An aspartate on a strand of the bacterial endoribonuclease YbeY offers a binder a negative charge close to aromatic and aliphatic side chains. Here a helical minibinder of 94 residues is varied against that site. All structures are computed, and every verdict on binding is a prediction from a modelled interface rather than a measurement.

Target sequence: MMRVLIRSESHYKFDKKLITRAVSQKLLKHIKRSAEVSLSIVGNRKMQALNKTYRDRDYPTDVLSFPLSESADPKIAFVDLPDNVLRLGDIVISYPLAIQLAKDKNLLVDDAIIQLALHGLDHLLGIHHPE

Starting binder: MSILDVMYNFFQKKLNEPGVSPEEKKVLEEILKVIEEGKEKVKKGEIDANKDFVQYWIKVINVAARNREALTLDTTFDLYKLGKELYKLSKKNQ

Predicted structure:
Amino acid sequence: MMRVLIRSESHYKFDKKLITRAVSQKLLKHIKRSAEVSLSIVGNRKMQALNKTYRDRDYPTDVLSFPLSESADPKIAFVDLPDNVLRLGDIVISYPLAIQLAKDKNLLVDDAIIQLALHGLDHLLGIHHPE
Amino acid sequence: MSILDVMYNFFQKKLNEPGVSPEEKKVLEEILKVIEEGKEKVKKGEIDANKDFVQYWIKVINVAARNREALTLDTTFDLYKLGKELYKLSKKNQ
């Protein structure tokens, strides 16, 4: 069972069911047991504050990822509970920058949010591009 | 001040903040109980507060994760900040 917890800072308009389906499908491809990820959709003021506090960059960015284990040991990617659910952490998305991405790429807003969420999920899963 | 003391003081401070909901308060109290168990073992000489804190931090993270919906967004991200601080402290004690 894949759980995608979605919270929003404001009354932002997006399709929770569509986003949940896309994120769950990627989780199923990479994890063979129950897993959970949290998704937070915020404004640029909150995103800038988070980026400054946790990445030392004083500007908003489109997506941030916080592996739940990051704070204890950087080698531990997930927190594993006795209930057999792997909890990955948090993905934070800027709604205004998702709107801008949708405009720049000629996408629906929901598709832009999904693209950012899946990119954030790659970070939580430890997937990196070869360079 | 030991790393377990830093953990305890952080959550005690959060518990005493104005406007904490009953649901969040219950989660914070459970977290404090976990840390108190670790402090009791330090008292008995069974563990070291600075070397053995990680198992208790993992238990704290697990309580928070199981109760994610009861915690405010601010508390959730303060928890990530605390974890970074604990990691830095653990490297200083080497």

The aspartate, target D90, initially forms a salt bridge with R68 in binder helix 3 and a hydrogen bond with Y80 in binder helix 4. Binder F77 rests against target L50, Y54, F66, D90 and V92, while binder D74 pairs with target K46. Each round makes replacements in the parent sequence, meaning the best binder so far.

The first round compares R66M, F77M and G83K with the starting binder, and the computed outcome is positive for binding. In helix 3, M66 packs against target D83, whereas the arginine only grazed the like-charged target R87. In helix 4, M77 keeps the phenylalanine's partners except target V92, and K83 adds hydrogen bonds to the backbone of target P67, L68 and E70. Any of these could contribute, and all three replacements are carried forward.

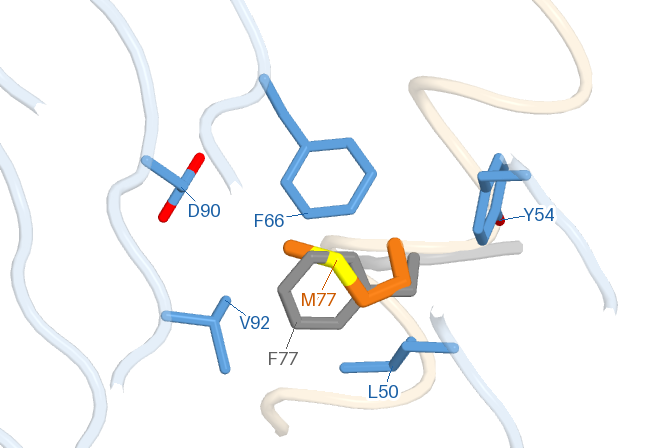
F77M beside target L50, Y54 and F66, with the old side chain gray, the new one orange and target residues blue. Throughout, dashed lines are the polar contacts of just the one model drawn; the text follows the consensus of the predictions, so the two can differ.

E30L, I61R and L73P together probably make a far worse binder. The model cannot place this variant reliably. Binder L73 had rested on target S40 and K46, and proline may disturb that packing, while arginine may fit poorly where I61 skimmed target L68. Binder E30 had no lasting contact.

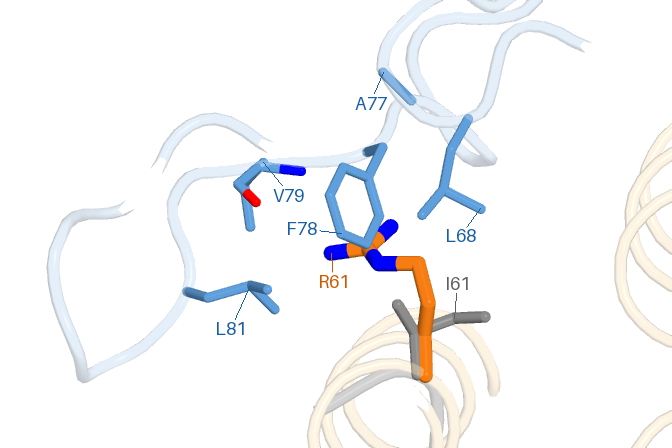
I61R, overlaid on the earlier design's pose, near target L68, F78 and L81.

Next come V54S, K59R, K84L and Y87K, predicted to bind more tightly than the parent sequence. Binder position 87, in helix 4, exchanges packing on target A72 for a salt bridge with target E70. The other new side chains have no stable partners, although binder M77 gains target V92 and binder Y80 gains target Y54. The charge pair is a plausible but unisolated cause, and all four replacements are kept.

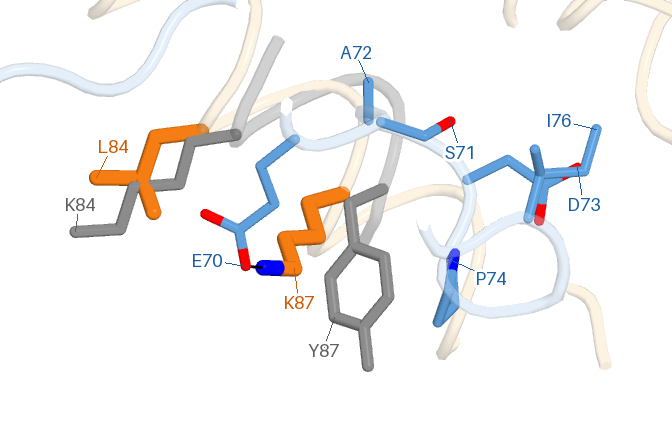
Y87K and K84L with target E70, A72 and D73.

After A65L, D74E and K87Y, the binder is expected to lose affinity. In helix 3, L65 presses on target L68 and L81, which alanine only brushed, and binder E74 preserves the bridge to target K46. The restored tyrosine lies against target D73 and I76 but forfeits the bridge to target E70, a loss that the added packing may not repay.

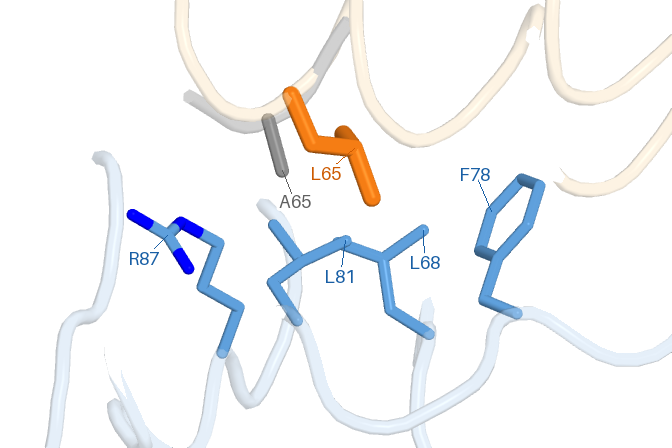
A65L with target L68, L81 and R87.

In terms of predicted binding, S54I with A65K is a large step backward. Binder I54 now reaches target I76, and binder K65 lies along target L68, L81 and R87. A lysine among leucines and near an arginine may be costly, since its charge finds no complement there.

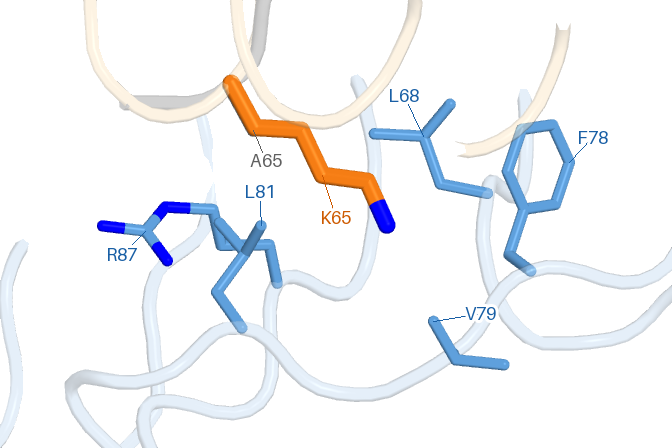
A65K among target L68, L81 and R87.

Computed against the parent sequence, E69A, T76V and Y80R are favorable for binding. Binder R80 gives up the tyrosine's contacts with target D90, stays against target F66 and hydrogen bonds to the backbone of both F66 and P67. Arginine carries several donors on a flexible arm, which may suit these carbonyls. Binder A69 settles against target L5, while V76 remains marginal to target D90. All three replacements enter the parent sequence.

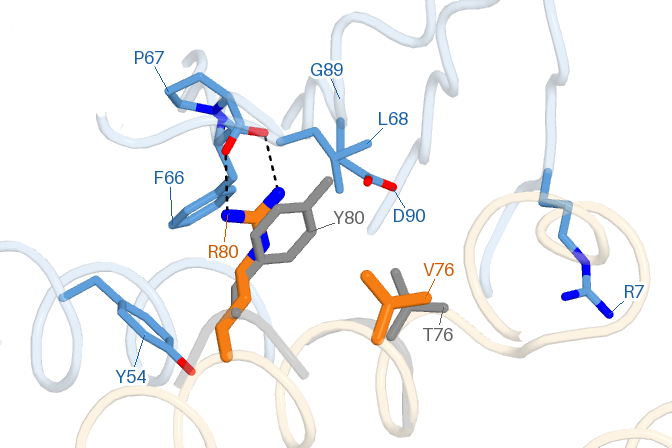
Y80R and T76V with target F66, P67 and D90.

The variant carrying M66Y, R68F and T72W is modelled as a much poorer binder, with no dependable bound position. Binder R68 had packed on target L5, hydrogen bonded to target S38 and paired with target D90, and phenylalanine can supply neither polar interaction. Added bulk at binder position 66, previously against target L81 and D83, or at loop position 72 may also interfere.

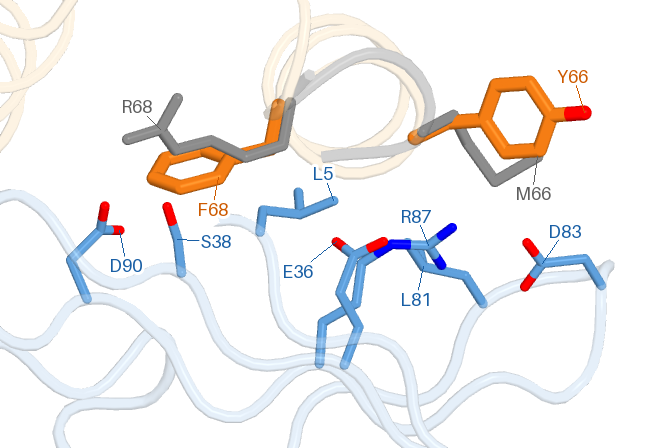
R68F and M66Y, overlaid on the earlier design's pose, with target S38, L81, D83 and D90.

For R68Y with M77H, the prediction is far looser binding, and again no convincing complex emerges. Tyrosine removes the charge facing target D90, while histidine puts a polar ring where methionine lay against target L50, Y54 and F66. Either change could be responsible.

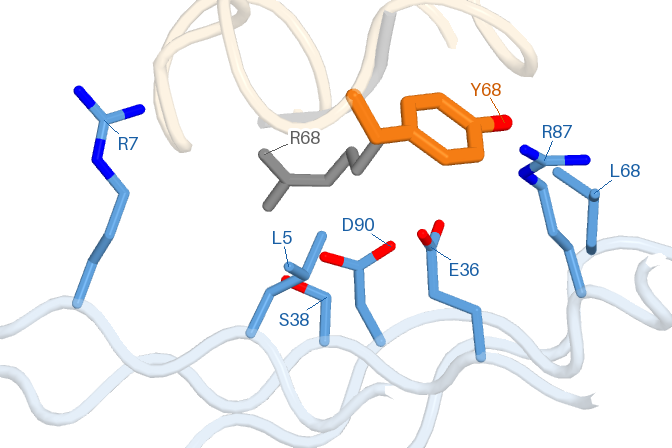
R68Y, overlaid on the earlier design's pose, near target L5, S38 and D90.

With A65L and K83I, predicted affinity falls. Binder L65 retains the backbone hydrogen bond to target R87 and adds packing on target L81. Binder K83 has no persistent partner by this stage, and isoleucine finds none. The cost may be indirect, since binder R68 loses target L5 and S38, despite gaining a bridge to target E36, and binder R80 loses its hydrogen bond to target F66.

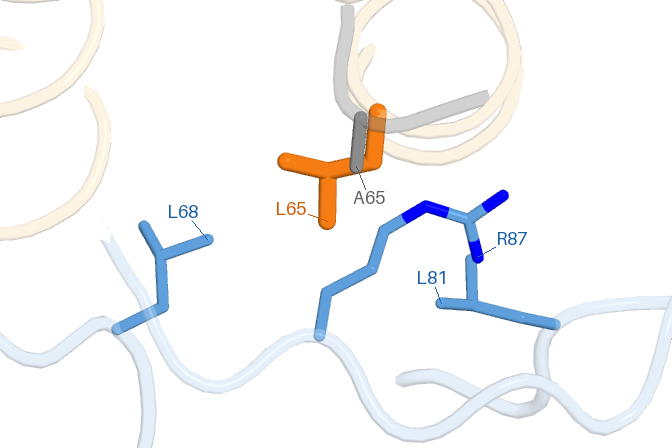
A65L beside target L68, L81 and R87.

As regards binding, A70G, L73F and K83D are a major predicted setback. Leucine at binder position 73 touched target S40 and V92, and phenylalanine extends to target V42, K46 and L50 as well. The new aspartate meets target S71 and A72, yet binder R68 again slips from target L5 and S38. The ring may shift the binder's seating, or glycine may loosen the end of helix 3.

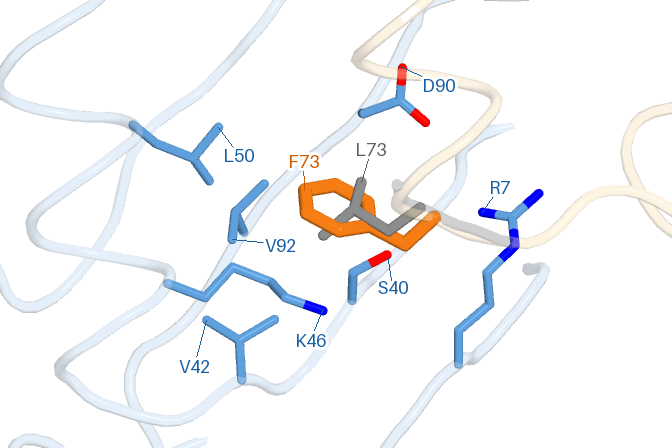
L73F among target S40, V42, K46, L50 and V92.

Set against the parent sequence, A65K, V76L and R80F are computed to be strongly negative for binding. Binder F80 packs on target F66 and L68 but cannot donate the arginine's hydrogen bonds to the target backbone. Binder L76 brings a nonpolar group against target D90, and binder K65 again adjoins target R87, so each replacement has a possible chemical cost.

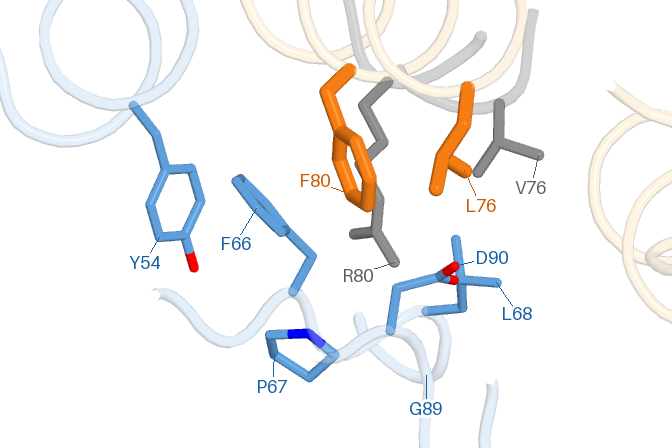
R80F and V76L with target F66, L68 and D90.

A65I, M77W and K87L probably yield a much weaker binder, for which the model finds no trustworthy pose. Tryptophan may be too large for the methionine's place against target L50, Y54 and F66, and branched isoleucine may crowd helix 3 near target R87. Binder K87 no longer had a stable contact to lose.

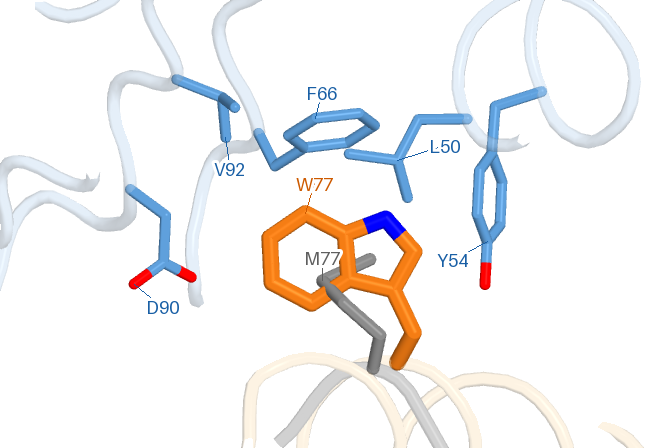
M77W with target L50, Y54 and F66.

E29K, A65K, D74E and R80F are together predicted to loosen binding. Binder F80 spreads over target Y54, F66, P67 and L68, once more at the expense of hydrogen bonds, and binder E74 loses the bridge to target K46. A new hydrogen bond from binder K65 to the backbone of target L68 apparently does not compensate. Position 29, in binder helix 2, stays out of contact.

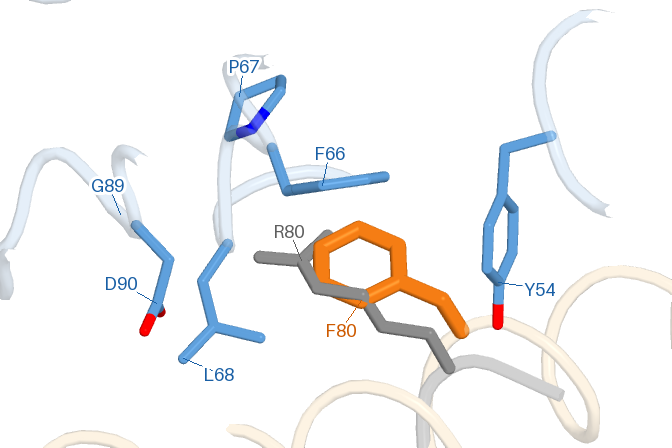
R80F among target Y54, F66, P67 and L68.

After V76L and R80Y, the binder is expected to show a large loss in affinity. The tyrosine recovers its hydrogen bonds to target D90 but lacks the arginine's bond to target P67, while the leucine hardly engages the target. Binder L73 also loses target V92, and binder M77 its packing on target Y54. This suggests that arginine seats helix 4 better, although V76L may share the blame.

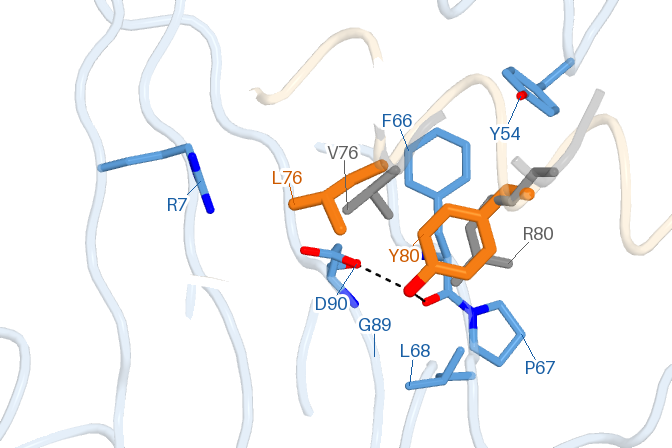
R80Y and V76L with target Y54, F66, P67 and D90.

In terms of modelled binding, A65E, D74E and R80V are a marked retreat. Binder V80 touches target Y54 and F66, but its side chain offers no hydrogen bond. Binder E65 lies against target R87 without a salt bridge, E74 again lets go of target K46, and binder M77 parts from target Y54, which suggests a loosening along helix 4.

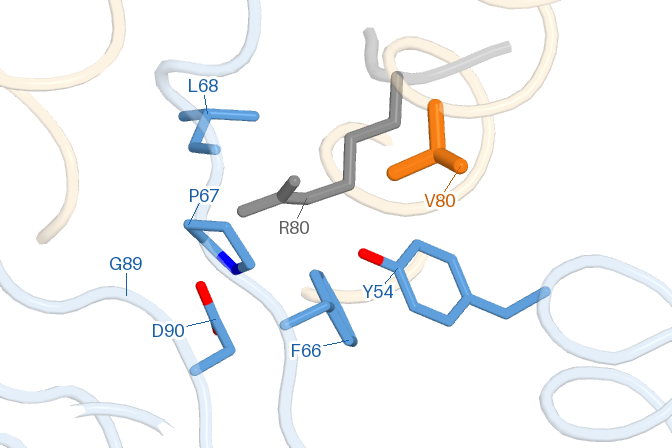
R80V beside target Y54, F66 and P67.

Relative to the parent sequence, M66R, T72S and M77F give a sharply negative computed outcome. Binder R66 loses the methionine's packing on target L81 and D83, while S72, like threonine, only grazes target R7. Binder F77 regains target V92 as binder L73 loses it. Because two earlier replacements are reversed, at least one methionine probably matters, though the round cannot say which.

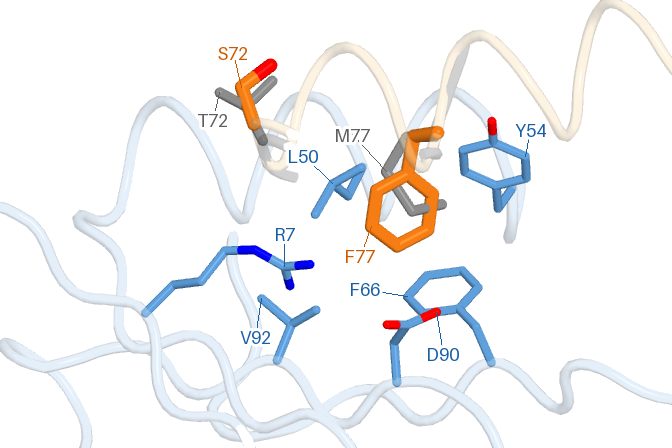
M77F and T72S with target R7, Y54, F66 and V92.

L79I with K83G is predicted to make a better binder. Neither position holds a lasting target contact before or after, so direct contacts do not explain the gain. Elsewhere, binder R80 acquires a salt bridge with target E70 and binder W57 a hydrogen bond to the backbone of target S71, while binder M66 leaves target D83. Removing the lysine may leave target E70 freer to meet the arginine. Both replacements are retained.

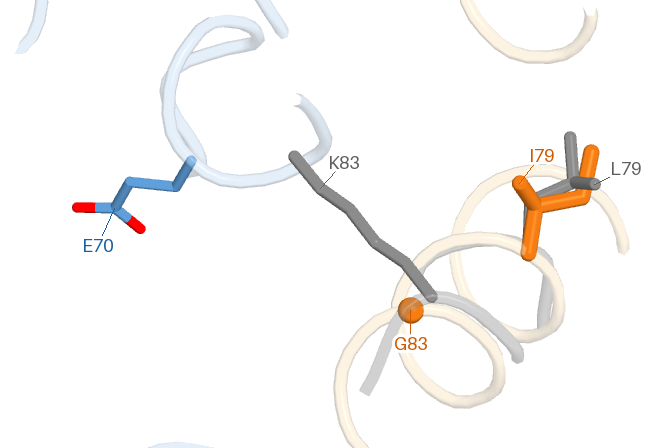
K83G and L79I with target E70.

For I58V, N62L and R68K, the model indicates far looser binding. Binder V58 keeps target I76 but loses A77, and binder L62 rests on target L81 as asparagine did. Binder K68 preserves the bridge to target D90 without the hydrogen bond to target S38, so charge alone may not substitute for arginine, although the accompanying replacements leave this uncertain.

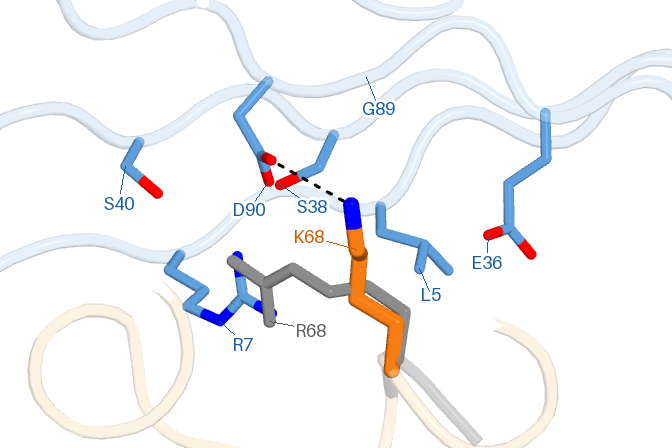
R68K with target L5, S38 and D90.

The best design overall is the parent sequence established by L79I and K83G, which has a confidently modelled interface and is predicted to bind far better than the starting binder.

Final binder: MSILDVMYNFFQKKLNEPGVSPEEKKVLEEILKVIEEGKEKVKKGEIDANKDFSQYWIRVINVAAMNRAALTLDTVMDIRKLGLELKKLSKKNQ

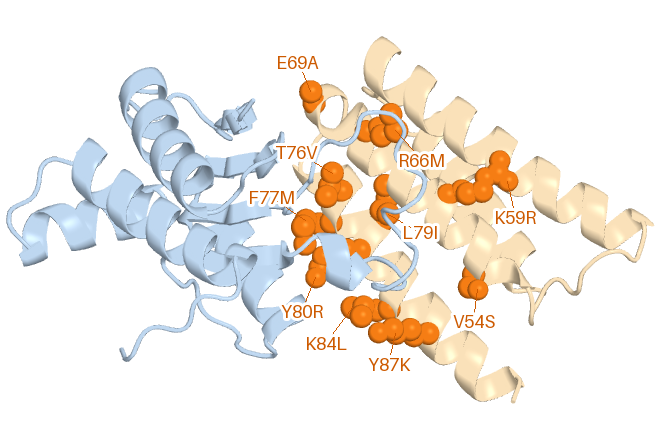
The whole final complex, with the target pale blue, the binder pale orange and side chains that differ from the start as orange spheres.

The predictions favor an interface carried by binder helices 3 and 4, though no replacement is tested alone and each preference is an inference. They favor arginine at binder position 68, joining target D90 and S38, and at position 80, where it packs on target Y54 and F66 and makes polar contacts with target P67, E70 and S71. Flexible methionine at 77 suits the target patch of L50, Y54 and F66, with leucine at 73 against target S40 and V92 and aspartate at 74 opposite target K46. Binder I58, N62 and M66 cover the target loop around I76 and L81, and the binder backbone at 69 and 71 holds target R7.

The predictions also favor a small alanine at binder position 65, since every variant with a larger residue there fares worse. They disfavor designs with rings at 68, 73, 77 or 80, leucine at 76 or glutamate at 74. On this surface, added packing does not appear to repay the loss of well-placed hydrogen bonds and salt bridges.